User: The target is cytochrome b-c1 complex subunit 7 from Pezizales: MSLAPVKNMLQKVWSTRTGSILREKYKDLAGYRKIGLLGDDLISEEDPVVQQALKRLPPKASYDRVYRMRRAMQCSLSHTLLPPNEQTKPEEDIPYLQPYINELLREKAEREELDALSKRK
The starting nanobody, numbered sequentially, is: EVQLVESGGGLVQPGGSLRLSCAASGRTSSLGFFGWFRQAPGQEREFVALIDTNIDITDYSDSAKGRFTISRDNAKNTVYLQMNSLKPEDTGVYFCAAKKSVSSLTDYWGQGTQVTVSS

Folding the sequences together gives this model.
């Protein structure tokens, strides 16, 4: 029996209502905005779906993401925060990557549905 | 649990070239970014170059742009810094860094490799 379905189930549980609510609140409390990051910058790139989503980003979004990471690493190196006027504002904290992740998950579900129809014959 | 090991430093004359390597080992699958930073004697560490390992988008400091190139191998576990047209002000310890995309607070650093540019 493959471990992939169990791993996918665990990832789905982590993204369910309770897990997502707690992670979002702690992301705000953890201060990623103080070093200029967006919430979606924290999404793990380990997941192949996330890696595919990153490749779908518009060029400007991809370049801006690299810049934010450079700036965050400089903050960590200096043990400092950005000046308050440069910190991420709530209205700037757009879930820019999640729509692409959702798109890929829908495409996977459509493929599985088509495969199931093939087996009905 | 991630270890970064730099190599390729040394003594070189002005105008010369060096290629630094950073080998990552351990739980490297979560690393989304690699970078190079340097520290001259008596100064703070400063940014040199950064690469996103999934889409190969790079960024460089003003002092590195045009002279240095960051790249990676196909396995995404070794990152390089090709340094050309070296100047005495490039002298310092060069550190490899990696950032885990899951947490903004998790940065990994190597121990550094010395680069000396002098006549």
């Amino acid at each position: 029996m493959s471990l992939a379905p169990v791993k996918n189930m665990l990832q789905k549980v982590w993204s369910t209502r309770t897990g997502s609510i707690l992670r979002e609140k702690y992301k705000d409390l953890a201060g990623y905005r103080k070093i200029g990051l967006l919430g979606d910058d924290l999404i793990s790139e380990e997941d192949p779906v996330v890696q595919q989503a990153l490749k779908r980003l518009p060029p400007k979004a991809s370049y801006d993401r690299v810049y934010r990471m450079r700036r965050a690493m400089q903050c960590s190196l200096s043990h400092t925060l950005l000046p308050p006027n440069e910190q991420t504002k709530p209205e700037e904290d757009i879930p820019y990557l999640q729509p692409y992740i959702n798109e890929l998950l829908r495409e996977k579900a459509e493929r599985e549905e088509l495969d199931a129809l093939s087996k009905r014959k | 649990e991630v270890q970064l090991v730099e190599s390729g430093g040394g003594l070189v004359q002005p105008g010369g070239s060096l290629r630094l390597s950073c080998a990552a080992s351990g739980r490297t699958s979560s690393l989304g970014f690699f970078g190079w930073f340097r520290q001259a004697p008596g100064q703070e560490r400063e940014f040199v170059a950064l690469i996103d390992t999934n889409i190969d988008i790079t960024d460089y400091s003003d002092s590195a742009k045009g002279r240095f190139t960051i790249s990676r191998d196909n396995a995404k576990n070794t990152v390089y810094l090709q340094m050309n047209s070296l100047k005495p002000e490039d002298t310092g310890v060069y550190f490899c860094a990696a950032k885990k995309s899951v947490s903004s607070l998790t940065d990994y650093w190597g121990q550094g490799t010395q680069v000396t540019v002098s006549s």

Reply: All structures and effects on binding here come from prediction, so they are presumably reasonable guesses, but none is measured.

User: What does I57F do in the first trial?

Reply: It ranks far worse than the starting design. The binder's I57, in CDR2, lies against the target's helical S62, Y63 and V66. With phenylalanine the complex cannot be modelled reliably, so there are no new contacts to compare, though the ring may be too bulky.

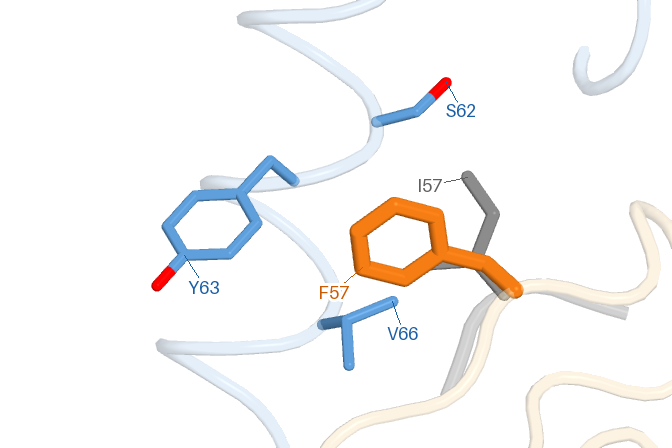
I57F near the target's S62, Y63 and V66, with the old side chain gray, the new one orange and target residues blue. In every panel, a dashed line is a polar contact in that particular model; the text follows the consensus of the predictions, so the two can differ.

User: What about N54S, also in CDR2?

Reply: It scores level with the parent. Serine keeps asparagine's hydrogen bond to the target's E45 but no longer reaches the target's L54, a contact that seems dispensable.

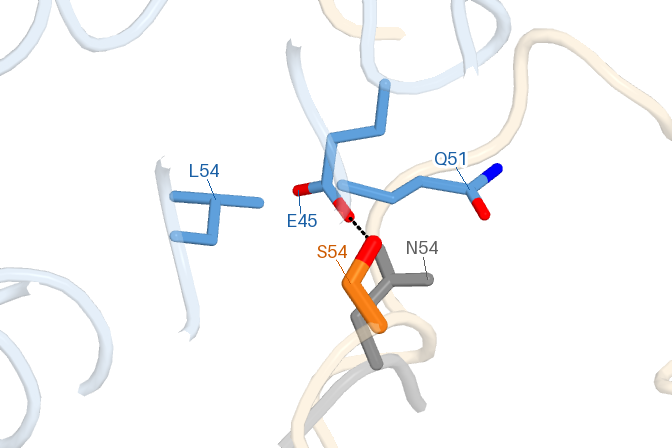
N54S with the target's E45, Q51 and L54.

User: And I57S?

Reply: The ranking hardly moves. Serine still touches the target's S62 while letting go of Y63 and V66. Taken with I57F, this suggests that the position tolerates shrinking much more readily than added bulk.

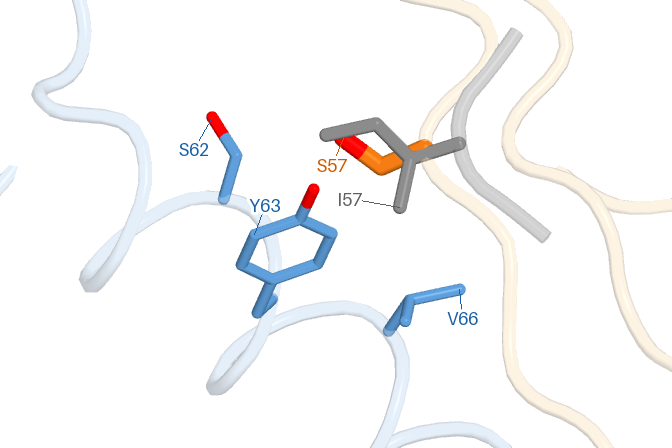
I57S beside the target's S62, Y63 and V66.

User: How does G32E in CDR1 fare?

Reply: Computed binding is essentially unchanged. Glycine only grazes the target's E45, whereas glutamate rests against it and hydrogen-bonds to its backbone. This also brings two negative charges together, which may cancel the benefit.

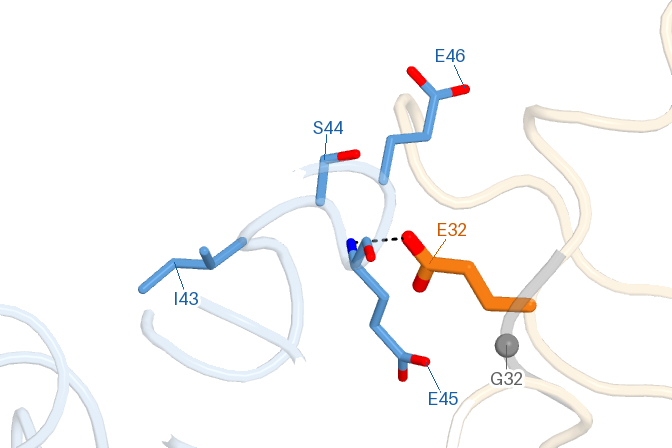
G32E by the target's I43, S44, E45 and E46.

User: What happens with L50V in CDR2?

Reply: It is predicted to weaken binding. Leucine sits against the target's M69 and R70, while the shorter valine merely brushes V66, R70 and M73. Leucine's reach is probably needed to meet the greasy parts of those long side chains.

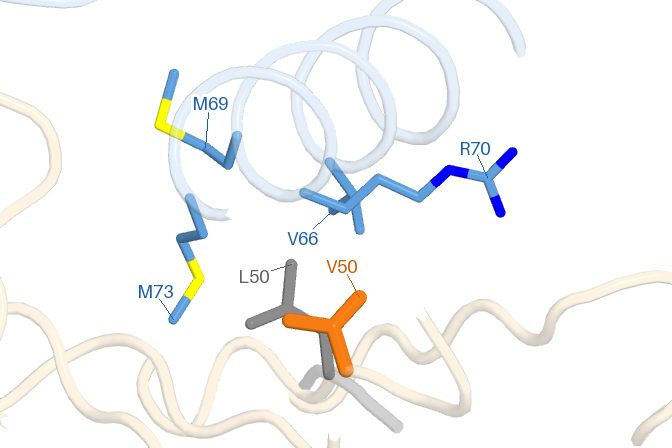
L50V facing the target's V66, M69, R70 and M73.

User: And T58V, further along that loop?

Reply: It ranks alongside the parent. Threonine skims the target's V66, and valine skims Y63 and V66. With so little contact, trading a hydroxyl for a methyl apparently matters little.

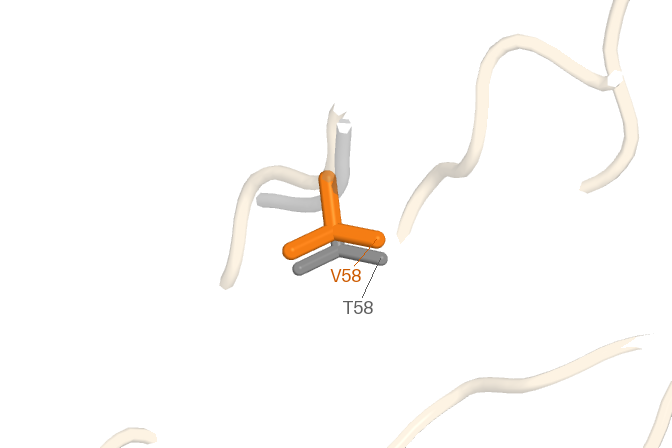
T58V, with no target residue near enough to be drawn.

User: What does S101N do in CDR3?

Reply: The score stays about the same. Serine hydrogen-bonds to the target's backbone at I43 and E45 and leans on E45. Asparagine keeps only the bond to I43, so either polar side chain seems able to engage this loop.

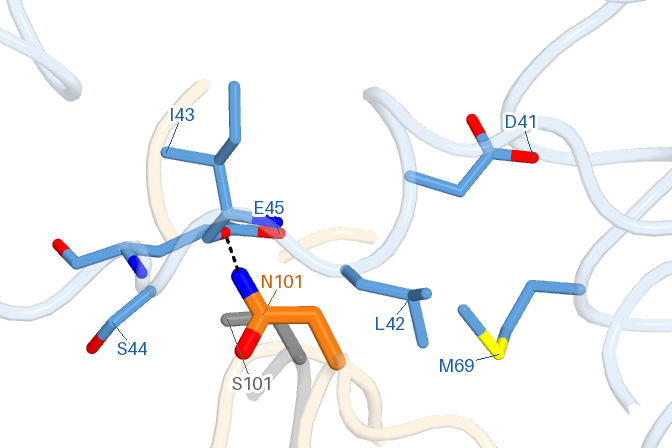
S101N with the target's D41 to E45 and M69.

User: And its neighbor, with V102G?

Reply: This ranks better and becomes the parent. Valine presses on the target's S44, while glycine has only faint contact with L42, I43 and S44. The contacts do not explain the gain, though glycine's flexibility might let CDR3 settle more comfortably.

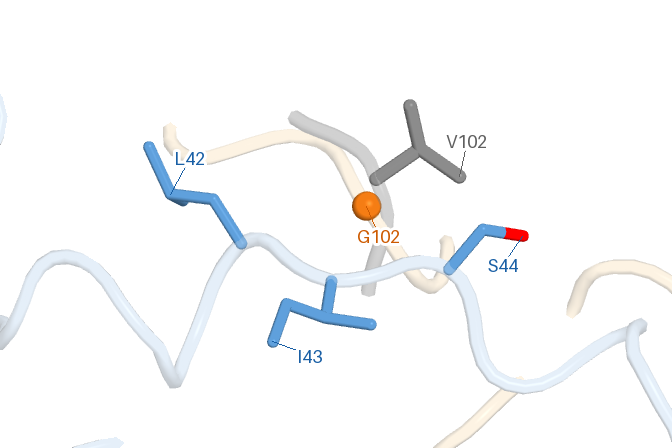
V102G next to the target's L42, I43 and S44.

User: What comes of S104W in the same loop?

Reply: Predicted binding holds steady. Serine meets the target's Y32 and L42, and tryptophan spreads further, onto A30, G31 and I35. The binder's R27 also gains a salt bridge to the target's E46. A broader footprint alone does not raise the ranking, so the swap is left behind.

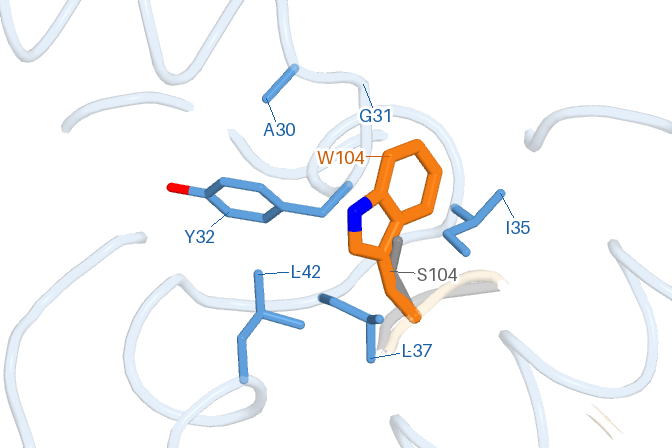
S104W against the target's A30, G31, Y32, I35, L37 and L42.

User: How about A97S, at the base of CDR3?

Reply: It scores on a par with the parent. Both alanine and serine are only just within reach of the target's M73, so the added hydroxyl seems to have little to work with.

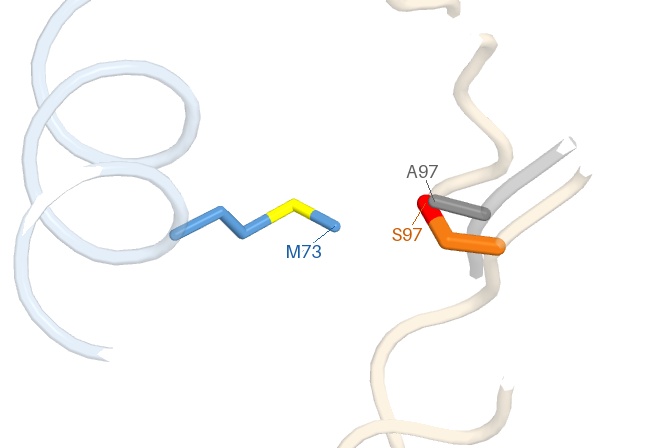
A97S near the target's M73.

User: What does F33W do in CDR1?

Reply: Computed binding goes up, and the swap joins V102G in the parent. Tryptophan keeps phenylalanine's contacts with the target's R65, V66 and M69 and adds a hydrogen bond to E45. Its indole plausibly suits the site by offering both a broad nonpolar face and an NH donor. Nearby, the binder's N54 now meets the target's E45, and the binder's I55 reaches Q51.

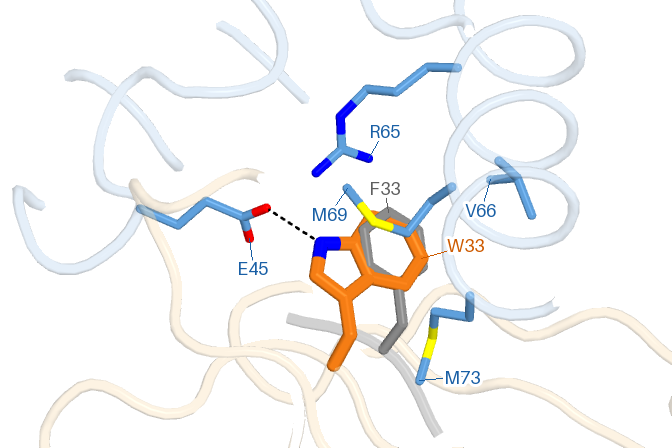
F33W among the target's E45, R65, V66, M69 and M73.

User: And A97S on this parent?

Reply: Again the ranking is about the same. Alanine grazes the target's M73, and serine now rests on L77, with no evident benefit.

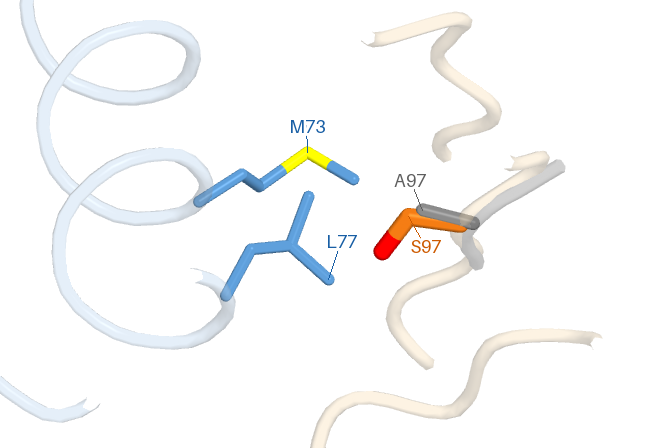
A97S with the target's M73 and L77.

User: What about S29K in CDR1?

Reply: It makes no real difference to the score. Lysine could in principle pair with the target's acidic E46, but like serine it hardly contacts that residue, and no salt bridge appears.

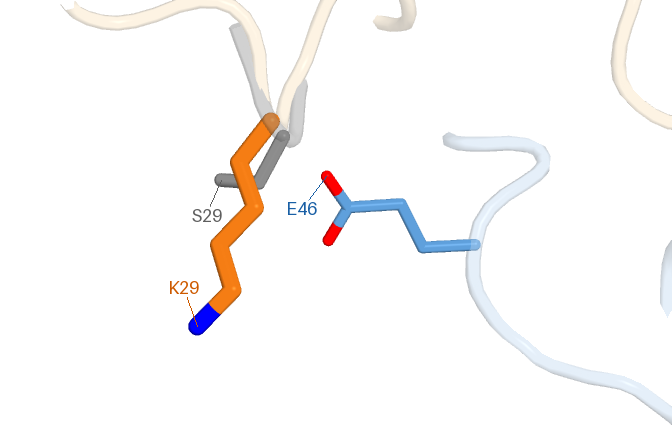
S29K near the target's E46.

User: How does I55T in CDR2 turn out?

Reply: It scores far below the parent. Isoleucine nestles against the target's helical Q51, L54 and K55, while the smaller, more polar threonine retains only L54. The binder's W33 also loses its hydrogen bond to the target's E45, and framework residues F37 and R45 lose touch with the target's Q74. These distant losses suggest that I55 helps seat the whole nanobody.

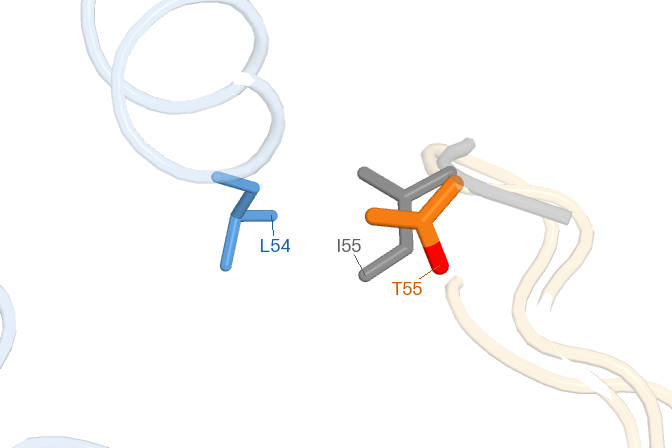
I55T by the target's L54, with the old binder overlaid on the new pose.

User: What does D107S do in CDR3?

Reply: It is superior by the score and is carried forward. Serine keeps aspartate's hydrogen bond to the target's S76 with less packing, and the binder's W109 loses its own bond to that residue. The contacts offer no clear explanation, but a neutral hydroxyl may cost less to shield from water than a carboxylate.

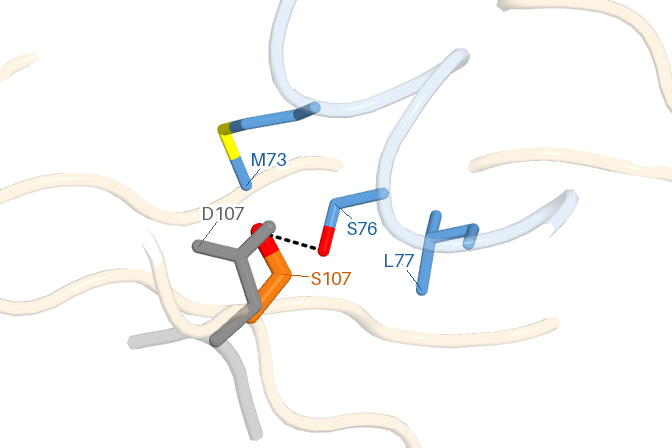
D107S with the target's M73, S76 and L77.

User: And W33I?

Reply: It is predicted to weaken binding greatly, so tryptophan stays. Isoleucine holds on to the target's M69 but gives up R65, V66 and the hydrogen bond to E45. Since phenylalanine also spans R65, V66 and M69, the site appears to need the reach of a flat ring, and being hydrophobic is not enough.

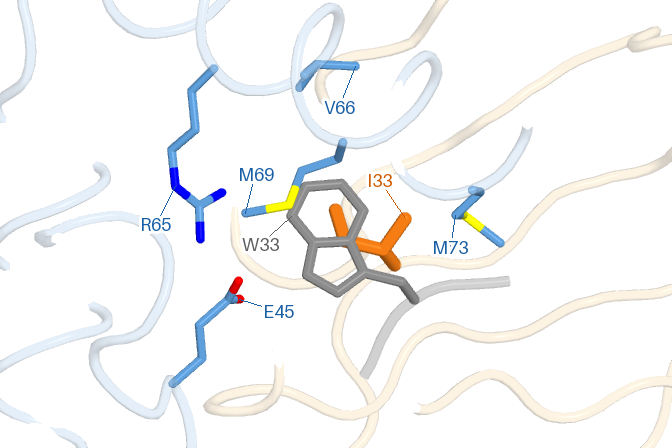
W33I facing the target's E45, R65, V66, M69 and M73.

User: Which design is best overall?

Reply: The one carrying F33W+V102G+D107S, which ranks far better than the start and has a confidently predicted interface.
Its sequence is: EVQLVESGGGLVQPGGSLRLSCAASGRTSSLGWFGWFRQAPGQEREFVALIDTNIDITDYSDSAKGRFTISRDNAKNTVYLQMNSLKPEDTGVYFCAAKKSGSSLTSYWGQGTQVTVSS

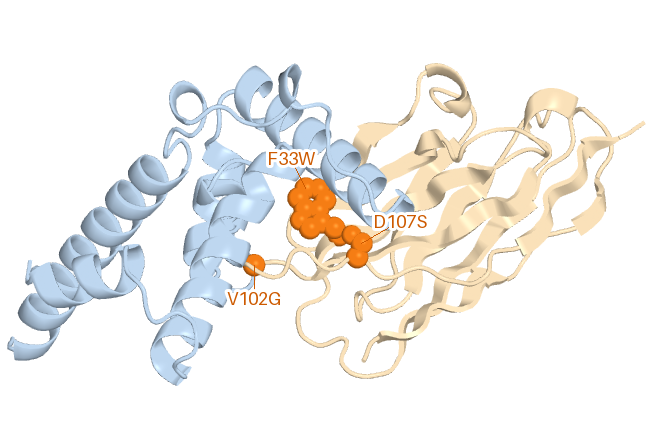
The final complex, with the target pale blue, the binder pale orange and the side chains that differ from the start as orange spheres.

User: What does this target want from a binder?

Reply: The predictions favor nonpolar cover along the target's helix from R65 to L77, supported by polar contacts. The binder wants an aromatic at 33, preferably tryptophan, which also bonds to the target's E45. It wants leucine's length at 50, against the target's M69, R70 and M73, and a hydrophobic isoleucine at 55, against Q51, L54 and K55. In CDR3, the models prefer glycine at 102 and a small neutral serine at 107.

Other contacts are present but untested by swaps. The binder's D52 and D59 form salt bridges with the target's R65 and R70, respectively. The binder's F37, F47, K99 and W109 line the same helix, and its L105 covers the target's G31, Y32, I35 and L42.

The predictions argue against phenylalanine at binder position 57, isoleucine at 33, valine at 50 and threonine at 55. The swaps tried at 29, 32, 54, 58, 97, 101 and 104 are tolerated but bring no clear gain, even where they add contacts.